Interviewer: The target is the phycobilisome degradation protein NblA from Cyanobacteriota: MTPTIMRQLWSVVEAAQAMTLLQLDDASLVQWLVKQTTTQALLDPKDTDFLSDYIQARLSLIRDIAYERQQS

The starting antibody Fv is: VH: QVQLVQSGAEVKKPGASVKVSCKASGYISKHQFIHWVRQAPGQGLEWMGYIRIESGYTKYAQNFQDRVTMTRDTSISTAYMELSRLRSDDTAVYYCARPIIDPYGIITLKYWGQGTTVTVSS VL: DIVMSQSPSSLSASVGDRVTITCKSSQSLLNSNFDKNALAWYQQKPGKSPKLLIYWASKLESGVPDRFSGSGSGTDFTLTISSLQPEDFATYYCQQGGDSVTFGQGTKLEIK

In silico complex, binder last:
Amino acid sequence: MTPTIMRQLWSVVEAAQAMTLLQLDDASLVQWLVKQTTTQALLDPKDTDFLSDYIQARLSLIRDIAYERQQS
Amino acid sequence: QVQLVQSGAEVKKPGASVKVSCKASGYISKHQFIHWVRQAPGQGLEWMGYIRIESGYTKYAQNFQDRVTMTRDTSISTAYMELSRLRSDDTAVYYCARPIIDPYGIITLKYWGQGTTVTVSS
Amino acid sequence: DIVMSQSPSSLSASVGDRVTITCKSSQSLLNSNFDKNALAWYQQKPGKSPKLLIYWASKLESGVPDRFSGSGSGTDFTLTISSLQPEDFATYYCQQGGDSVTFGQGTKLEIK
């Protein structure tokens, strides 16, 4: 997975409403983030799978970021 | 809301040790770190190190590595900083601080305790 | 260790002035994988804990007035107060936060 895709993912997480990140279940949140991250990129299916796996491993981090943002 | 509440002021003699506590309340993340920063009277901020709450992993600033010990008790959401072999120039306000949680590995200290004054005098 | 140098050490200014404080690091603070600089700015008033103003060099912390701004990348960074207010009397610190933490020595801002 390239640095560019990682930057896009975390930019999406930064811009997303905290409620969206916190209210979606695991599968829906992964799908939503993959879609948002890849809206302008032509990705090899293998790169999309790596992105999905990368997000799944980090769901608790993503939700912690969102929860902390909601507290401020 | 995240709050960090520190133990009270301490007066110590040279050669003694001091142990300062920092109790976190509010949202508790498994990704949480507690940093320790001190400030001598009229001086700037000096970073001492951090502890990762989940694992207990520590990193100490080089100037403190042989004298500082950072620990935590996860059951009461409390971190501790112990400084040994105190000398008069350890007189300072000691702060605990918690960084924002971010994926970039960048340390930004957003939440600060109220500070604990440690006075070392003969 | 990364050394952080602030300039000036102190300054006096009037309400309404534009104030600029600079910070220079001995090594680049840019994380090229994420295009983020590991640089934060803090305000500290006497007897109080430091308060985060700016992080990632230019991102304004929630609740901080927009007269504060941060700029720069790599080794050279600037905190700007566009129109100084009486409550801005304080000491300001820059901080690098790569894999360790270093603070600049501070800039004391006095308002006349």

Designer: Every structure and effect here is computed rather than measured, with each outcome resting on how a structure prediction model rates the interface.

Interviewer: With the heavy chain (HC), light chain (LC) and target each numbered sequentially, what does LC Asn33Thr do?

Designer: LC Asn33, in CDR-L1, makes a backbone hydrogen bond to target Arg7. The swap is predicted to be beneficial and enters the working design. Threonine keeps that same bond, so the contacts don't explain the gain.

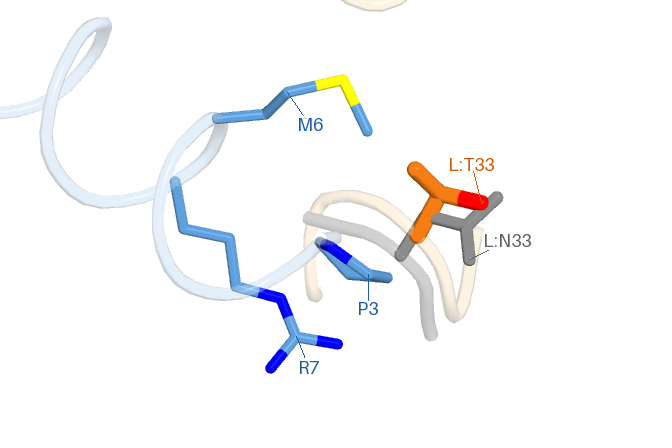
LC Asn33Thr is shown with the old side chain in gray, the new one in orange, and target Pro3, Met6 and Arg7 in blue. Dashes in these pictures mark polar contacts in a single prediction; the discussion ignores those that don't recur across predictions.

Interviewer: What about HC Tyr27Phe + HC Ser29Thr + LC Lys36Ser?

Designer: In CDR-H1, Tyr27 and Ser29 both hydrogen-bond to target Asp64, and the tyrosine also rests against Asp64 and Tyr67. LC Lys36 grazes target Glu14. Predicted affinity falls sharply, and no reliable binding arrangement emerges. Losing the tyrosine hydroxyl may contribute, but the swaps can't be judged separately.

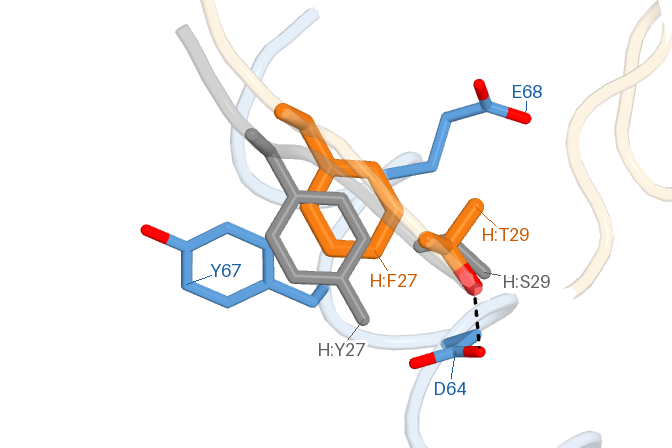
HC Tyr27Phe + HC Ser29Thr appear beside target Asp64, Tyr67 and Glu68.

Interviewer: How does HC Ile100His + HC Pro103Phe + LC Phe34Trp fare?

Designer: In CDR-H3, Ile100 brushes target Glu68 and Pro103 sits against target Trp10 and Ile65. LC Phe34 lies against target Met6 and Trp10. This design is predicted to bind far worse and can't be placed with confidence. Two enlarged rings might crowd the space around Trp10.

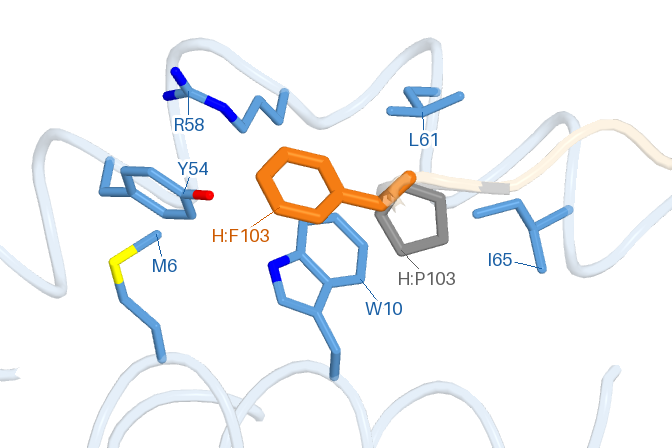
HC Pro103Phe is shown among target Met6, Trp10, Tyr54, Arg58, Leu61 and Ile65.

Interviewer: And HC Tyr111Lys?

Designer: This CDR-H3 tyrosine only skims target Glu68 and Ser72 in the working design. The swap is predicted to be neutral and isn't kept. Lysine lightly touches target Gln71, while HC Ser29 settles against target Asp64. The aromatic ring probably contributes little here.

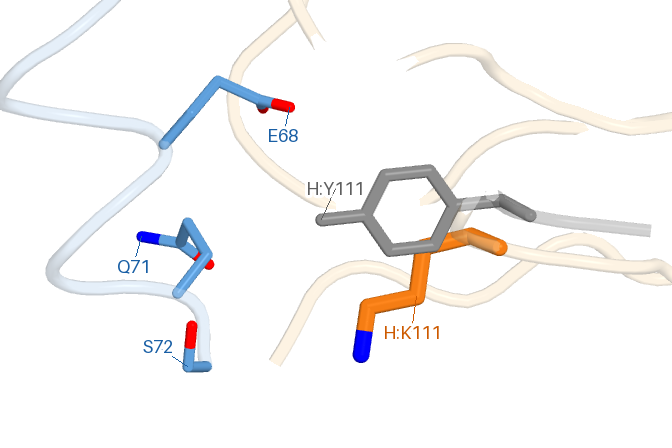
HC Tyr111Lys appears with target Glu68, Gln71 and Ser72.

Interviewer: What happens with LC Ser32Asn?

Designer: This CDR-L1 serine has a backbone hydrogen bond to target Arg7. Predicted affinity is about unchanged, so serine stays. Asparagine preserves the bond, which plausibly depends little on the side chain. Elsewhere, HC Ile101 gains packing against target Asp64, and HC Lys110 loses its hydrogen bond to target Ser72.

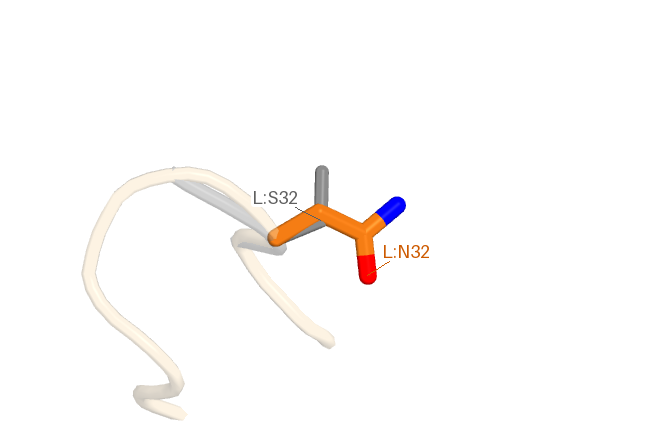
LC Ser32Asn is shown with no target residue close enough to draw.

Interviewer: What does HC Pro103Tyr do?

Designer: The proline nestles against target Trp10 and Ile65. Replacing it is predicted to be deleterious. Tyrosine keeps both contacts and adds a hydrogen bond to target Glu14, but LC Asp35 loses its packing against target Arg7. Proline's compact ring restricts the backbone, and may shape the loop in a way that matters more than an extra bond.

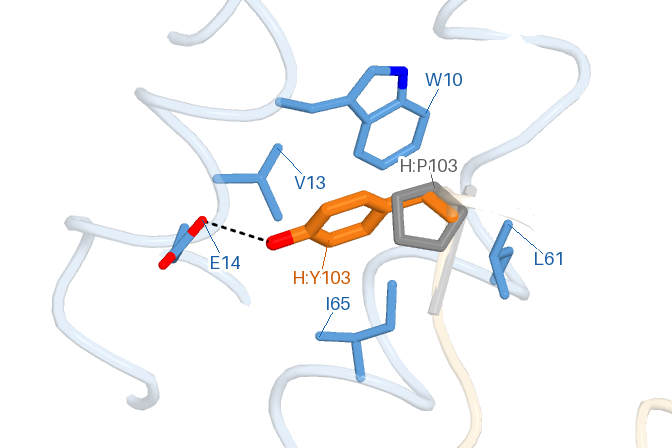
HC Pro103Tyr is drawn with target Trp10, Val13, Glu14, Leu61 and Ile65.

Interviewer: How about HC His31Trp + HC Arg98Lys + LC Phe34His?

Designer: HC His31, in CDR-H1, hydrogen-bonds to target Ser60 and Asp64 and leans on Ser60 and Leu61. HC Arg98, in CDR-H3, forms a salt bridge with target Glu68, and LC Phe34 covers target Met6 and Trp10. The combination is predicted to be very harmful, leaving no trustworthy pose. It alters several separate contact patches, and any of them could be responsible.

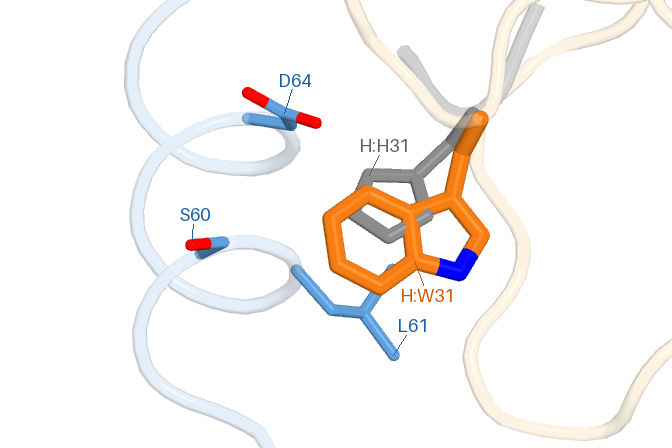
HC His31Trp appears beside target Ser60, Leu61 and Asp64.

Interviewer: And HC Arg98Asp + HC Lys110Asn + LC Phe34Val?

Designer: The arginine pairs with target Glu68, the CDR-H3 lysine hydrogen-bonds to target Ser72, and the phenylalanine meets target Met6 and Trp10. Predicted affinity falls steeply. The modelled complex is too uncertain to read, though an aspartate could repel Glu68 and valine offers less hydrophobic surface.

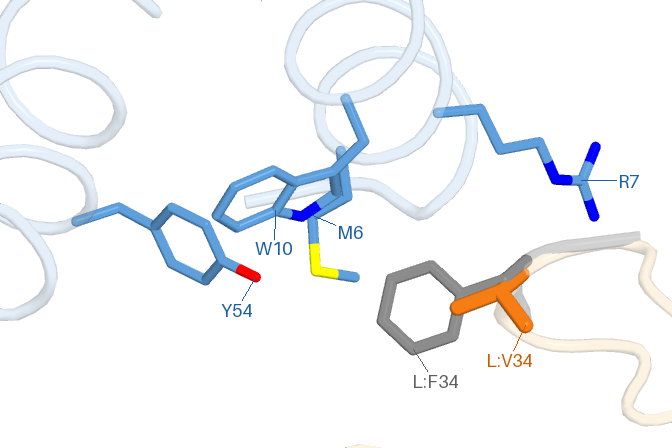
LC Phe34Val, laid onto the earlier design's pose, is shown with target Met6, Arg7, Trp10 and Tyr54.

Interviewer: What comes of HC Ser55Asp + LC Asp35Gly + LC Asp99Lys?

Designer: HC Ser55 in CDR-H2 and LC Asp99 in CDR-L3 have no consistent target contact, while LC Asp35 in CDR-L1 rests against target Arg7. This design is predicted to bind better, and all three swaps join the working design. Glycine only grazes Arg7, the other two still lack steady contacts, and HC Ile101 gains packing against target Asp64. Altered loop flexibility or charge might help, but no single swap can take the credit.

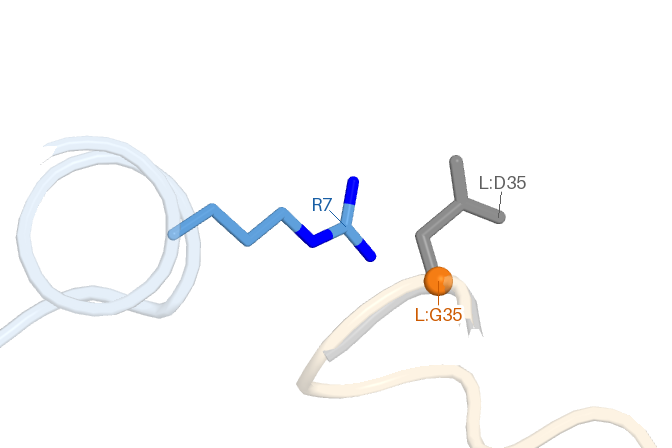
LC Asp35Gly is shown next to target Arg7.

Interviewer: What about HC Ser29Leu + HC His31Met + HC Tyr104Asp?

Designer: The serine and histidine both hydrogen-bond to target Asp64, with the histidine also engaging Ser60 and Leu61. HC Tyr104, in CDR-H3, lies against target Trp10 and hydrogen-bonds to Glu14. Together the swaps are predicted to be strongly deleterious, with no dependable placement on the target. Leucine and methionine side chains can't donate those hydrogen bonds, and aspartate may repel Glu14, so several causes are plausible.

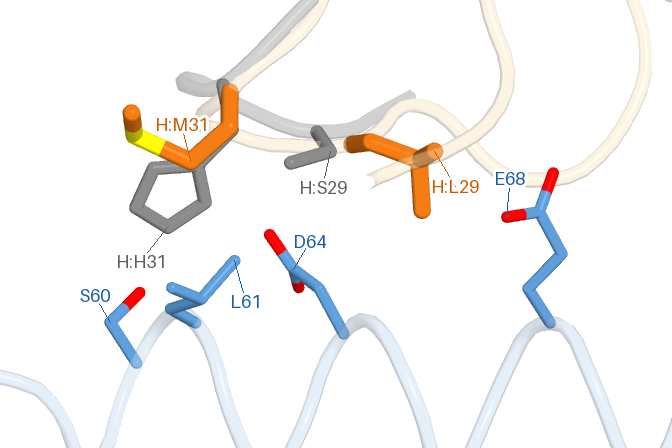
HC His31Met + HC Ser29Leu appear with target Ser60, Leu61, Asp64 and Glu68.

Interviewer: How does LC Trp56Lys turn out?

Designer: This CDR-L2 tryptophan presses against target Glu14. With lysine, the design is predicted to bind worse. Despite its opposite charge, lysine finds no lasting target contact, and LC Phe34 loses its packing against target Trp10. The broad ring probably supports this region in a way a flexible chain can't.

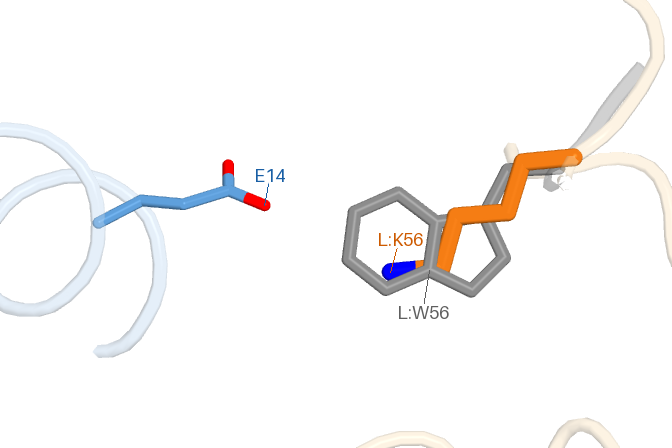
LC Trp56Lys is drawn beside target Glu14.

Interviewer: And HC Tyr27Val + HC Ser29His + HC Tyr104Ile?

Designer: HC Tyr27 and Ser29 hydrogen-bond to target Asp64, with the tyrosine also against Tyr67, while HC Tyr104 engages target Trp10 and Glu14. Predicted affinity falls. Valine retains only the Tyr67 contact, and the new isoleucine has no stable partner. Histidine bonds to Asp64 and packs against it and Tyr67, and HC Ile101 picks up target Ile65. Those gains apparently don't make up for the lost tyrosines.

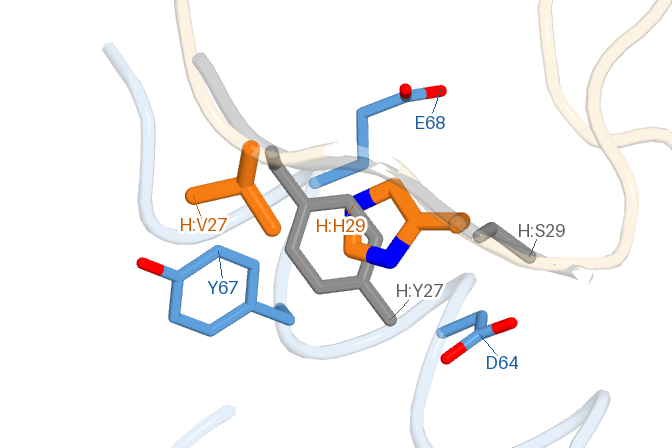
HC Tyr27Val + HC Ser29His are shown with target Asp64, Tyr67 and Glu68.

Interviewer: What does HC Ile101Lys do?

Designer: This CDR-H3 isoleucine sits against target Asp64 and Glu68, with a backbone hydrogen bond to the latter. The swap is predicted to be harmful. Lysine keeps those contacts and adds target Leu61 and Ile65, but HC His31 loses its packing on Leu61 and its bond to Asp64. The longer chain seems to displace a useful neighbor, even though its charge suits the acidic surroundings.

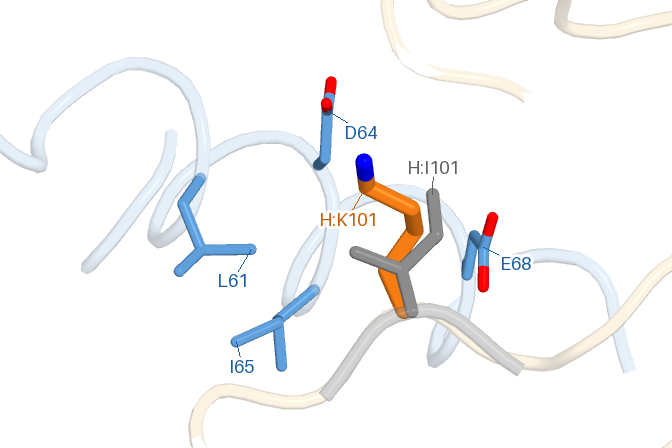
HC Ile101Lys appears among target Leu61, Asp64, Ile65 and Glu68.

Interviewer: How about HC Ile53Leu?

Designer: This CDR-H2 residue makes no persistent target contact. The swap is predicted to be harmless, but brings no clear gain and isn't carried forward. HC Ser29 gains packing against target Asp64, while leucine itself stays off the target, which probably explains why so little changes.

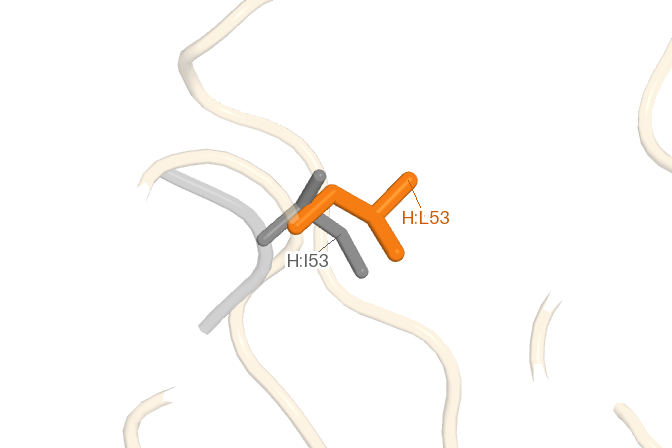
HC Ile53Leu is shown without target residues, as none is near enough.

Interviewer: What happens with HC Asp102Asn?

Designer: This CDR-H3 aspartate has no regular partner on the target. Predicted affinity rises, and the swap goes into the working design. Asparagine just brushes target Leu61 and Ile65. The likely benefit is removing a negative charge near those hydrophobic residues and the acidic Asp64 and Glu68, with little change in size.

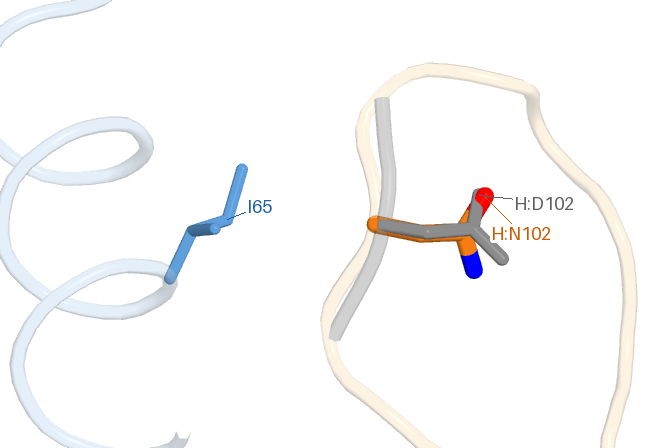
HC Asp102Asn is drawn next to target Ile65.

Interviewer: And HC Pro103Phe by itself?

Designer: The proline still rests on target Trp10 and Ile65. This design is predicted to bind much worse. Phenylalanine contacts target Trp10, Tyr54 and Leu61 but gives up Ile65, and LC Phe34 loses its packing against Trp10. As with tyrosine, a bulky ring appears to disturb the neighboring CDR-L1 contacts.

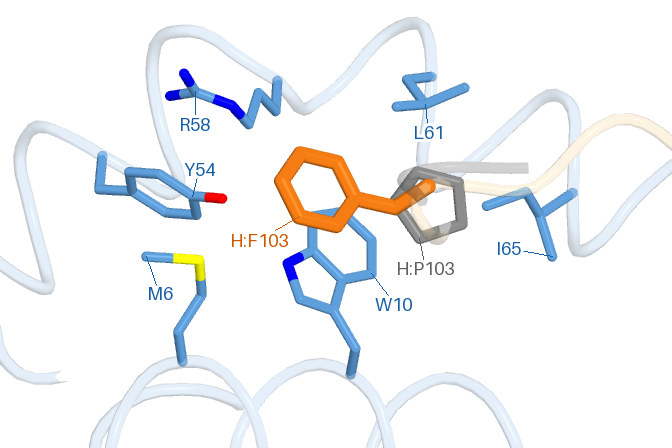
HC Pro103Phe appears with target Met6, Trp10, Tyr54, Arg58, Leu61 and Ile65.

Interviewer: What is the effect of LC Phe34Glu?

Designer: The phenylalanine lies across target Met6 and Trp10. The swap is predicted to be deleterious. Glutamate merely skims target Arg7, although LC Thr33 gains contact with target Pro3. A carboxylate is presumably a poor substitute for a ring on this hydrophobic patch.

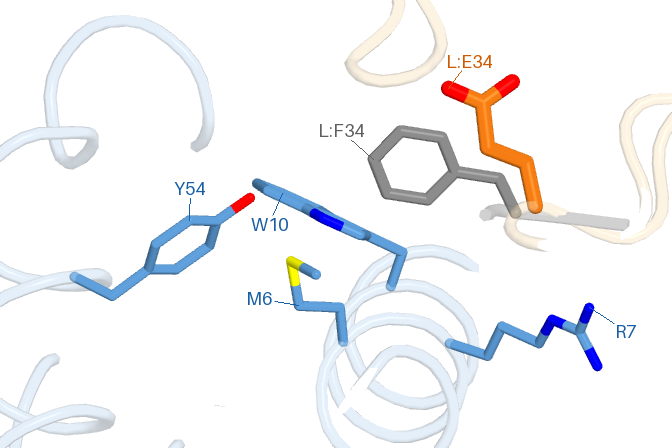
LC Phe34Glu is shown among target Met6, Arg7, Trp10 and Tyr54.

Interviewer: How does HC Ile101Tyr fare?

Designer: The isoleucine contacts target Asp64 and Glu68, including the backbone bond to Glu68. With tyrosine, predicted affinity falls. It keeps those contacts and adds target Ile65, but HC Pro103 loses Ile65, and HC His31 loses its Leu61 packing and Asp64 bond. That echoes lysine and suggests larger side chains here compete with their neighbors.

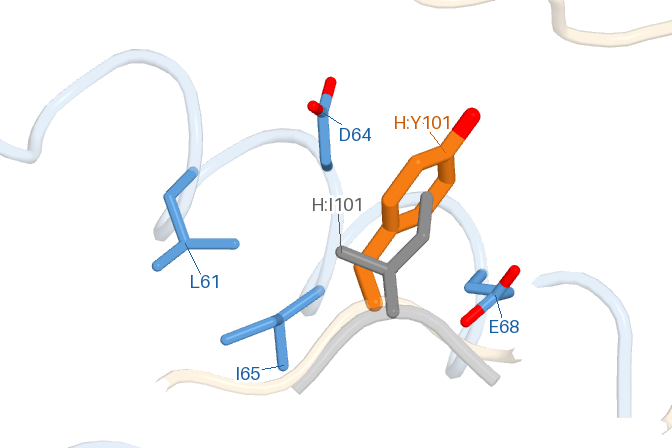
HC Ile101Tyr is drawn with target Leu61, Asp64, Ile65 and Glu68.

Interviewer: Which design comes out best overall?

Designer: It carries HC Ser55Asp + HC Asp102Asn + LC Asn33Thr + LC Asp35Gly + LC Asp99Lys. It is predicted to bind far better than the start, with moderate confidence in the modelled interface.

Its sequence is: VH: QVQLVQSGAEVKKPGASVKVSCKASGYISKHQFIHWVRQAPGQGLEWMGYIRIEDGYTKYAQNFQDRVTMTRDTSISTAYMELSRLRSDDTAVYYCARPIINPYGIITLKYWGQGTTVTVSS VL: DIVMSQSPSSLSASVGDRVTITCKSSQSLLNSTFGKNALAWYQQKPGKSPKLLIYWASKLESGVPDRFSGSGSGTDFTLTISSLQPEDFATYYCQQGGKSVTFGQGTKLEIK

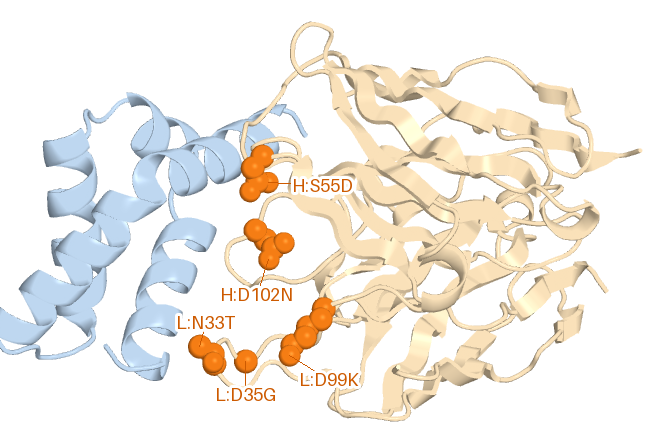
The whole final complex shows the target in pale blue, the binder in pale orange, and side chains that differ from the start as orange spheres.

Interviewer: So what does this target want from a binder?

Designer: Along the target helix from Ser60 to Glu68, the predictions favor hydrogen-bond donors at HC Tyr27, Ser29 and His31 around target Asp64, and a positive HC Arg98 opposite target Glu68, though those positions change only in combinations. Beside them, they favor a compact, hydrophobic HC Ile101 and an uncharged HC Asn102.

Around target Trp10, they favor the small, rigid HC Pro103 with aromatic rings at LC Phe34 and, less directly shown, HC Tyr104. Target Glu14 is met by that tyrosine's hydroxyl, the ring of LC Trp56 and a salt bridge from LC Lys36, while LC Ser32 and Thr33 hold target Arg7 through backbone bonds.

The predictions disfavor extra bulk at HC 101 or 103 and charged replacements for the rings at LC 34 or 56. They favor keeping those central contacts intact and adjusting the residues beside them, since a new contact can come at the cost of a neighbor's.